The target is a bacterial AtuA-related protein.

Target sequence: MPKVMLKDVCHARSGDKGDTVNLGLLCYDPADYDWVKQHVTAEAVLKHFAPLAKGPARRFELPNLSAFNFLIEHALDGGVTKALMIDGHGKGYSACLLEMMIDCDVAPKGLASRGHPGQPTGEAA

Starting minibinder sequence: GDELSDEREEEEEAEEILQILVVFGGFIIERFGDKEEAERELEKEIKILAEQFDDDVKEVFERNPEKFQKVLEELYKEYDKESN

Predicted complex (target, then binder):
Amino acid sequence: MPKVMLKDVCHARSGDKGDTVNLGLLCYDPADYDWVKQHVTAEAVLKHFAPLAKGPARRFELPNLSAFNFLIEHALDGGVTKALMIDGHGKGYSACLLEMMIDCDVAPKGLASRGHPGQPTGEAA
Amino acid sequence: GDELSDEREEEEEAEEILQILVVFGGFIIERFGDKEEAERELEKEIKILAEQFDDDVKEVFERNPEKFQKVLEELYKEYDKESN
Repeated sequence: MPKVMLKDVCHARSGDKGDTVNLGLLCYDPADYDWVKQHVTAEAVLKHFAPLAKGPARRFELPNLSAFNFLIEHALDGGVTKALMIDGHGKGYSACLLEMMIDCDVAPKGLASRGHPGQPTGEAA
Repeated sequence: GDELSDEREEEEEAEEILQILVVFGGFIIERFGDKEEAERELEKEIKILAEQFDDDVKEVFERNPEKFQKVLEELYKEYDKESN
């Protein structure tokens, strides 16, 4: 079963307002939108941040951007710095999100074409 | 009254849509390169997001074009920050 790290499929940004964290997740390859939609659910994201984020979490879909957004309530209950003591302190929730490991039956199509192994460059056209 | 409470809730949901879109910074702007096309694509995204909240939020944007302009201004502001 392939295991895929989310950073290899998407890039992410975060913002916050009060106790709510706003995570944007953008597919490098639009072909991977449906793969991400299937695997990166609001429940999966909330579980990834547990117990630091209490939720609820909501997912919004932006298919024209090949992107998703997650609003996670009660996500800053220990301060962002303290709650996310990850390499590169201060990067916040987006860096943590991208470390999510996904077990899948089929690897994302765009990852295969970017070649982690096999590094294809034919995507530039 | 209850009417004022409803208006505040709609404003908060519209503000949430703005916050969702701003997180992407200039990705909308960079992707299309053409200002007019980027603005049309942004309008589509606002409608798509509004449907995920409530149809009333969609109507708020349709009746209040200044909210669309606010989203554009914030996206260009965020894009300028990222370009520096």

All structures and binding effects here are model predictions, and experiments might show something different.

## Mutant 1: F27W+L49K

The starting design is the first reference. Its F27, in helix 1, rests on target H11, R13 and L26, and its L49, in helix 2, on target F60 and L62. When F27W+L49K is introduced, predicted binding is greatly weakened. No reliable complex emerges. A charged lysine against two hydrophobic side chains is a plausible cause, though the swaps are not separated.

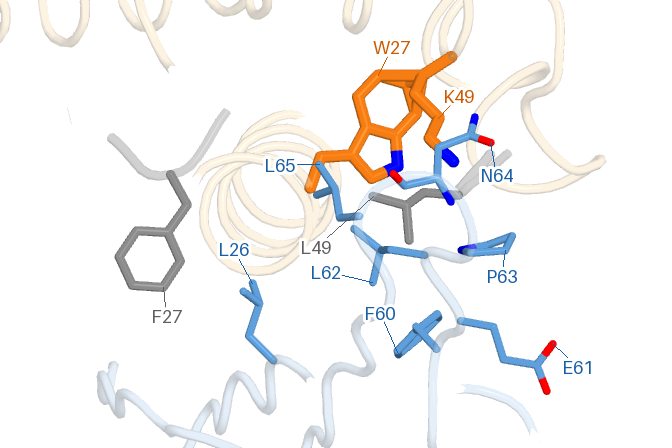
F27W+L49K laid onto the reference pose near target L26, F60 and L62, with old side chains gray, new ones orange and target residues blue. Throughout, dashed lines are the polar contacts of just the one model drawn; a bond that most other predictions lack is treated as absent in the text.

## Mutant 2: Q52E+F53R

Binder Q52 lies against target F60 and E61 and hydrogen-bonds to the E61 backbone, while loop residue F53 also touches F60. In terms of predicted binding, Q52E+F53R makes the binder far inferior to the reference. Its placement becomes uncertain. Glutamate may be repelled by target E61, and arginine may replace the ring against F60 poorly.

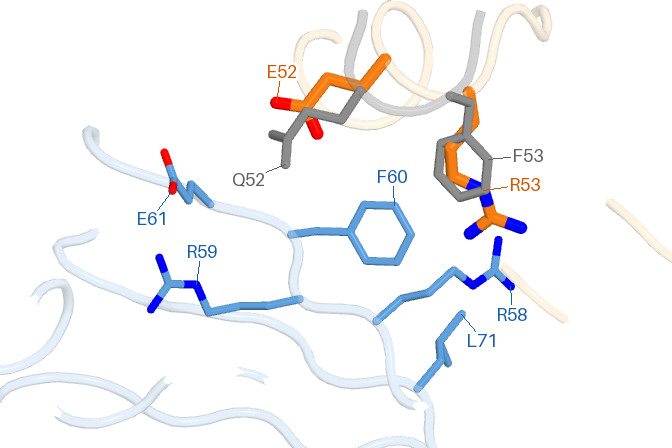
Q52E+F53R beside target R58, F60 and E61.

## Mutant 3: E16Q+F27Y

In binder helix 1, E16 contacts target L71, and F27 covers target H11, R13 and L26. E16Q+F27Y is probably indistinguishable from the reference in the model. Q16 only grazes L71, while Y27 stays against H11 and L26 and adds a hydrogen bond to H11. The site appears to accept a polar aromatic ring, but the reference stays.

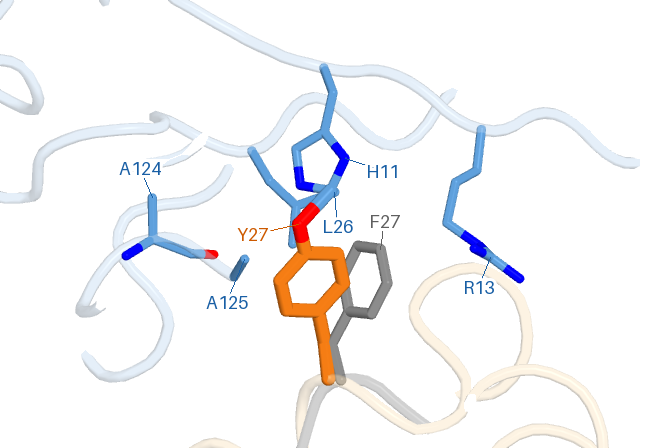
F27Y with target H11, R13 and L26.

## Mutant 4: I48Y+E82Y

Binder I48 skims target E61, P63 and N64, and E82, in helix 4, forms a salt bridge with target R13. With I48Y+E82Y, binding is predicted to weaken. The model settles on no clear arrangement. Losing the charge pair could be responsible, as could a bulky ring at the interface edge.

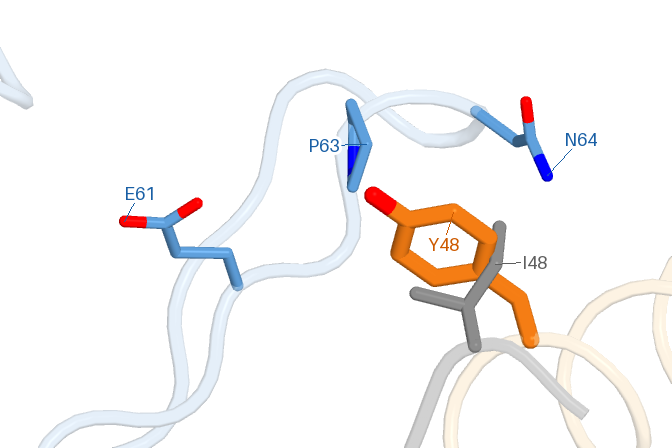
I48Y near target E61, P63 and N64.

## Mutant 5: E16L+R31L+F53I

Binder E16 touches target L71, and F53 touches target F60. Binder R31 leans on target L65 and hydrogen-bonds to the backbone of N64 and L65. E16L+R31L+F53I is expected to leave the binder far inferior to the reference. No dependable pose results. Leucine cannot supply arginine's side-chain hydrogen bonds, although either other swap may contribute.

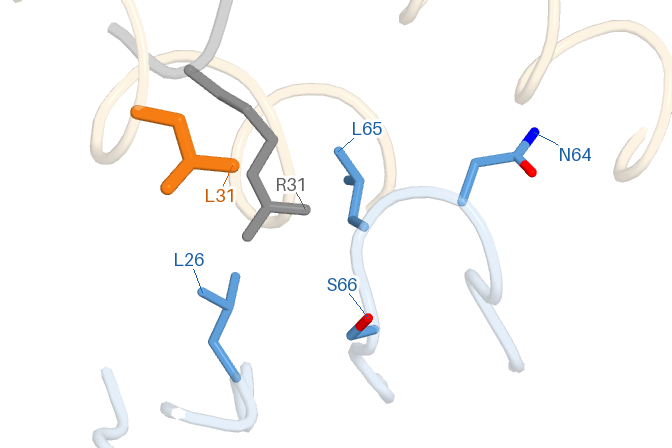
R31L laid onto the reference pose beside target N64 and L65.

## Mutant 6: R31K+E41D

Binder R31 bonds to the target backbone at N64 and L65, while E41, in helix 2, just reaches N64. R31K+E41D is predicted to bind much more loosely than the reference. The binder cannot be placed with confidence. Both swaps preserve charge, which suggests that reach and hydrogen-bond geometry matter here: lysine lacks arginine's forked tip, and aspartate is shorter than glutamate.

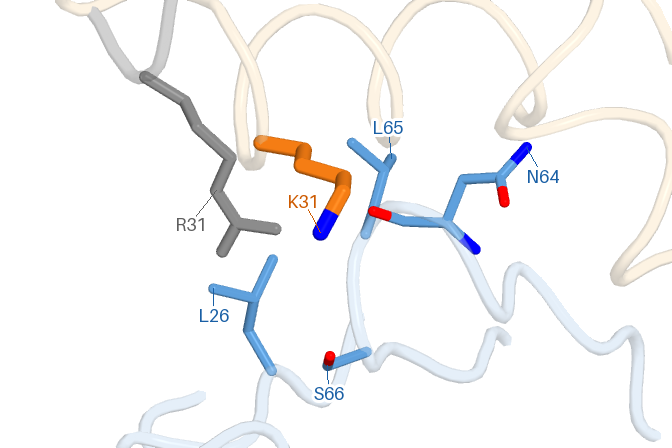
R31K laid onto the reference pose near target N64, L65 and S66.

## Mutant 7: F24I+F53H

Binder F24 sits against target G24, L26, L62 and A67, and binder F53 against target F60. When F24I+F53H is introduced, predicted binding improves, and this mutant becomes the reference. I24 contacts target L62 and N69, and H53 keeps a ring on F60. Binder F27 now also reaches target A12 and G24, and binder Q19 reaches target K17. The smaller isoleucine may let helix 1 settle closer, though neither swap is tested alone.

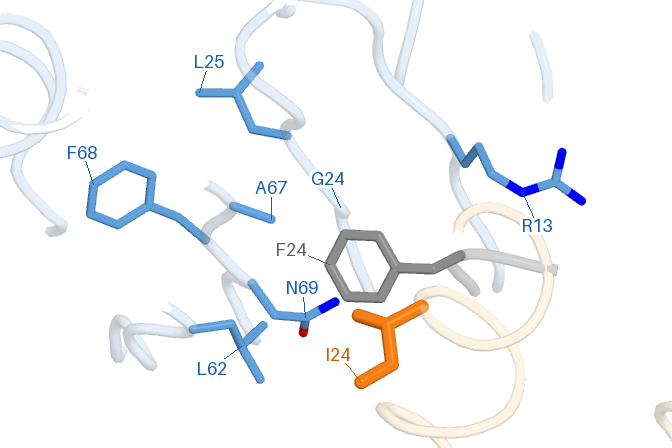
F24I among target G24, L62, A67 and N69.

## Mutant 8: E16Y+V23L

In this reference, binder E16 forms a salt bridge with target R58 and touches L71, with the like-charged target E73 nearby. Binder V23 fits against target R13 and N22. For predicted binding, E16Y+V23L is far inferior to the reference. No convincing complex forms in the model. Leucine may crowd a spot suited to valine, and tyrosine gives up the salt bridge while adding bulk.

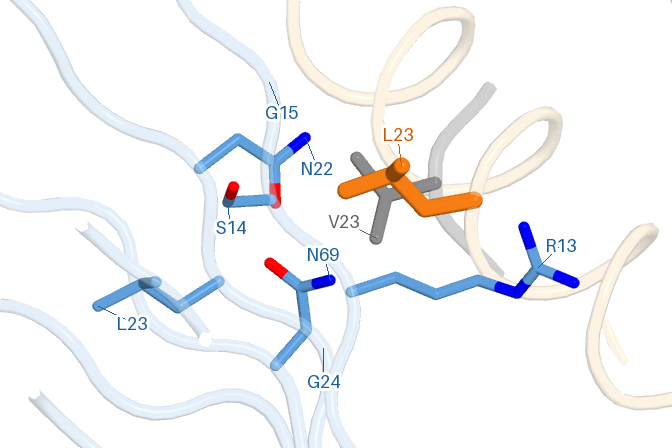
V23L next to target R13, S14 and N22.

## Mutant 9: V23T+G26P

Binder V23 contacts target R13 and N22, while binder G26 hardly meets R13. V23T+G26P is probably on par with the reference in the model, and is not kept. T23 retains valine's contacts, adds target S14 and makes a backbone hydrogen bond with R13, against which P26 now rests. Binder Q19 loses its backbone hydrogen bond with target N22, and binder E41 its contact with target L65, so gains and losses may cancel.

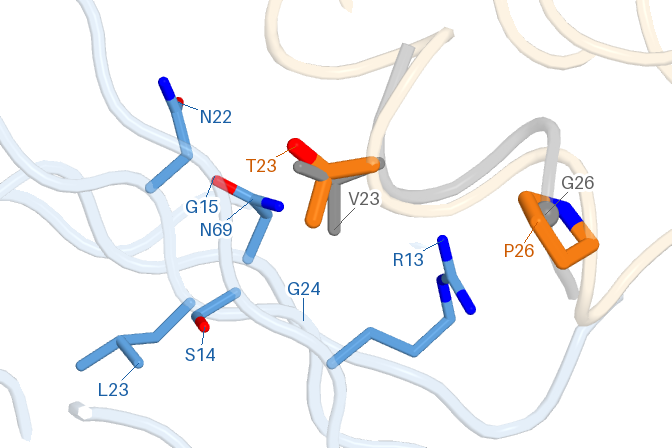
V23T+G26P near target R13, S14 and N22.

## Mutant 10: Q19T+E41T+H53P

Binder Q19 touches target K17 and makes a backbone hydrogen bond with N22. Binder E41 hydrogen-bonds to target N64 and touches L65, and binder H53 lies on target F60. Introducing Q19T+E41T+H53P sharply weakens predicted binding. The pose is left unresolved. The threonines may be too short to reach their partners, and proline may distort the loop while removing its aromatic ring.

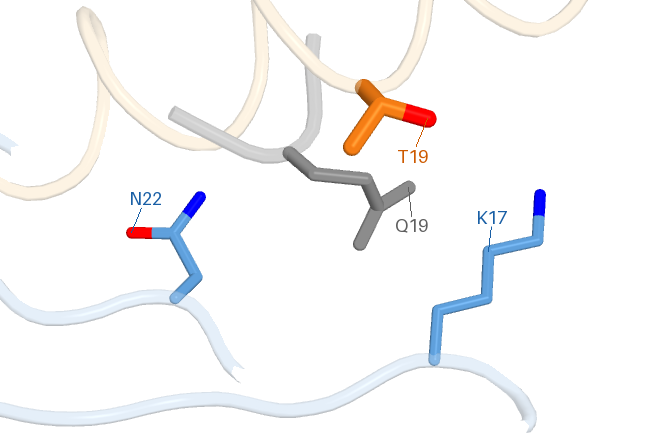
Q19T laid onto the reference pose beside target K17 and N22.

## Mutant 11: F27A+E41S+E45K

Binder F27 spans target H11 to R13 and G24 to L26. In helix 2, E41 bonds to target N64, and E45 lies against target L62 and L65. F27A+E41S+E45K presumably makes the binder far inferior to the reference in modelled binding. No trustworthy pose appears. Stripping the ring from such a broad contact is a likely cost, compounded perhaps by shortening E41 and reversing the charge of E45.

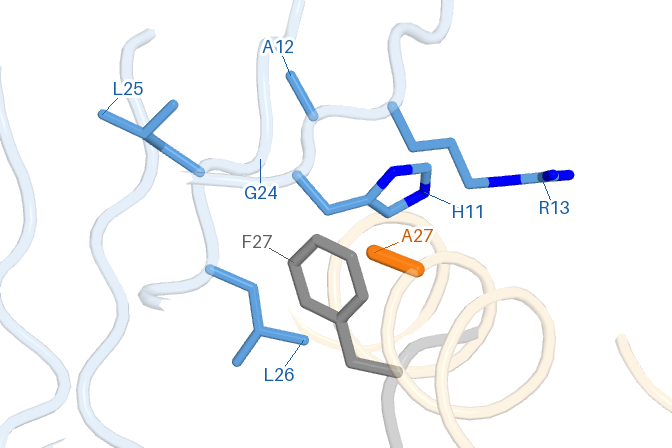
F27A over target H11, R13, G24 and L26.

## Mutant 12: I20Y+F27W+I48N

Binder I20 nestles among target F60, N69 and L71, F27 covers the target strands around H11 and L26, and I48 brushes target E61 and N64. I20Y+F27W+I48N is expected to bind far more loosely than the reference. The model finds no secure placement. Tyrosine may overfill the space that isoleucine occupies, but the three effects cannot be untangled.

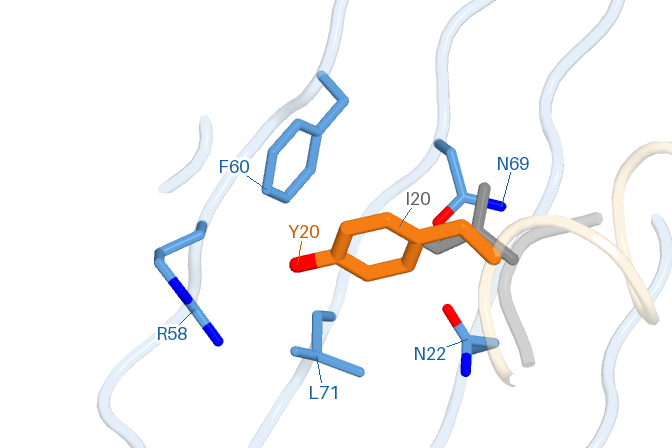
I20Y among target F60, N69 and L71.

## Mutant 13: Q19D+G26P

Binder Q19 contacts target K17 and N22, and binder G26 lies at the fringe of target R13. With Q19D+G26P, predicted binding improves, making this the new reference. D19 keeps the backbone hydrogen bond with N22 and forms a salt bridge with K17, while binder E15 loses its own bridge to that lysine. P26 rests on R13. Since G26P brought no net gain alongside V23T, aspartate may be the larger contributor, though it is not isolated.

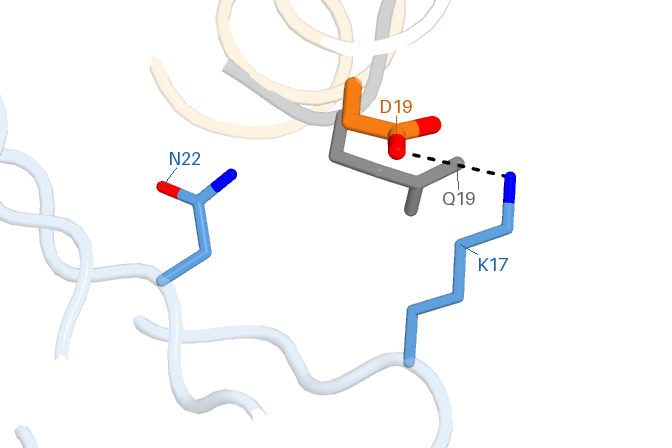
Q19D with target K17 and N22.

## Mutant 14: I20Y+F27N+E82L

Binder I20 contacts target F60, N69 and L71, F27 covers the patch around target H11 and L26, and E82 pairs with target R13. In predicted binding, I20Y+F27N+E82L falls far below the reference. The binder's position is again doubtful. Each swap has a plausible cost: crowding at binder position 20, a lost ring at 27 and a lost salt bridge at 82.

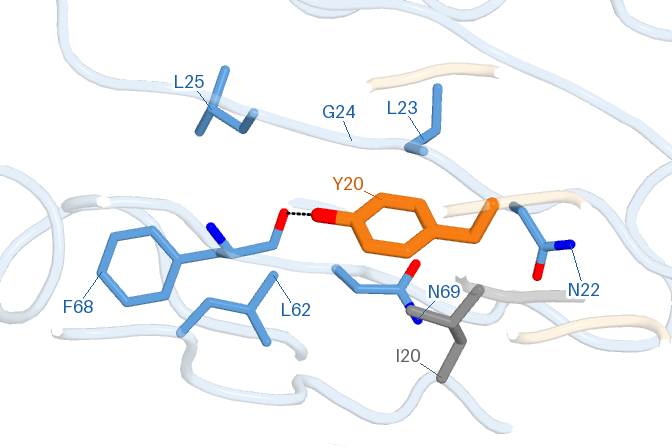
I20Y near target N22, L62 and N69.

## Mutant 15: V23Y+E45I

Binder V23 sits against target R13 and N22, with a backbone hydrogen bond to R13, and binder E45 touches target L62 and L65. V23Y+E45I is probably looser than the reference in the model. The binder adopts a different pose, in which Y23 only skims N22 and I45 has no lasting target contact. As with leucine earlier, the larger side chain at position 23 may not fit.

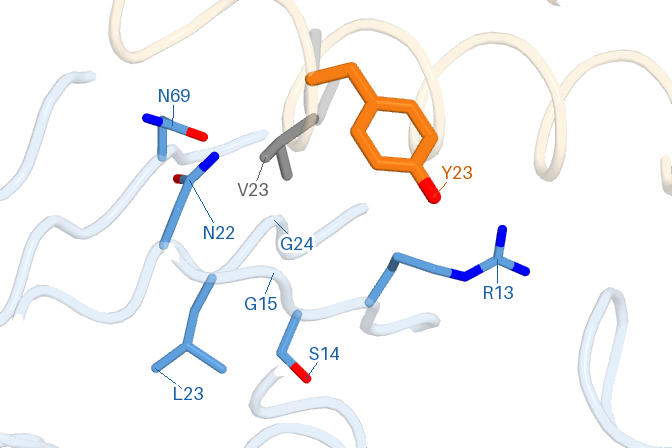
V23Y near target R13, S14 and N22.

## Mutant 16: E9R+F27W+D34E

Binder E9, in helix 1, and D34, in a loop, make no persistent target contact, while F27 lies on target H11, A12, R13, G24 and L26. When E9R+F27W+D34E is introduced, predicted binding improves, and the mutant becomes the reference. W27 keeps all those contacts and adds target L25, while R9 and E34 stay out of steady contact. The larger ring is the likeliest source of the gain, although indirect effects remain possible. Its earlier setbacks may therefore reflect the accompanying swaps or the different backgrounds.

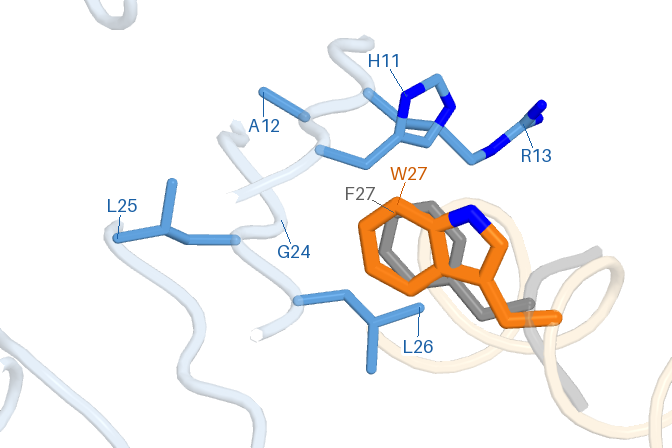
F27W against target H11, R13, L25 and L26.

## The resulting design

The best design overall carries E9R+Q19D+F24I+G26P+F27W+D34E+F53H. It is predicted to bind far better than the starting design, with a confidently modelled interface.

Final sequence: GDELSDERREEEEAEEILDILVVIGPWIIERFGEKEEAERELEKEIKILAEQHDDDVKEVFERNPEKFQKVLEELYKEYDKESN

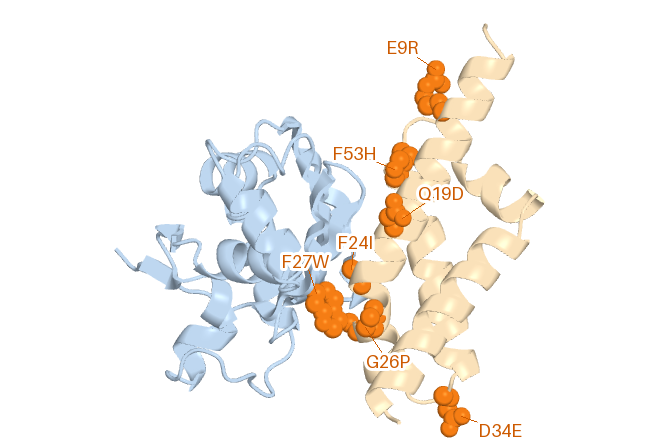
The final complex, with the target pale blue, the binder pale orange and side chains that differ from the start as orange spheres.

## What the target wants

The predictions favor a binder whose helix 1 lies closely along the target's strands. Binder position 27 suits a large aromatic ring, with tryptophan covering target H11 to R13 and G24 to L26. Its neighbors suit compact side chains: binder I20 against target F60, N69 and L71, V23 and P26 against R13, I24 against L62 and L65, and I28 against L65. Acidic binder residues E16 and D19 pair with target R58 and K17.

Around target F60 to L62, the predictions favor hydrophobic L49, neutral Q52 with its hydrogen bond to the E61 backbone, and a small aromatic ring such as H53 on the binder, with binder E45 also touching L62.

They disfavor added bulk at binder positions 20 and 23, small side chains at 27, and new charges at 49, 52 and 53. Replacing binder R31, E41 or E82 also accompanies weaker predicted binding, although none is among the final design's main contacts. Because every mutant combines swaps, these preferences remain inferences.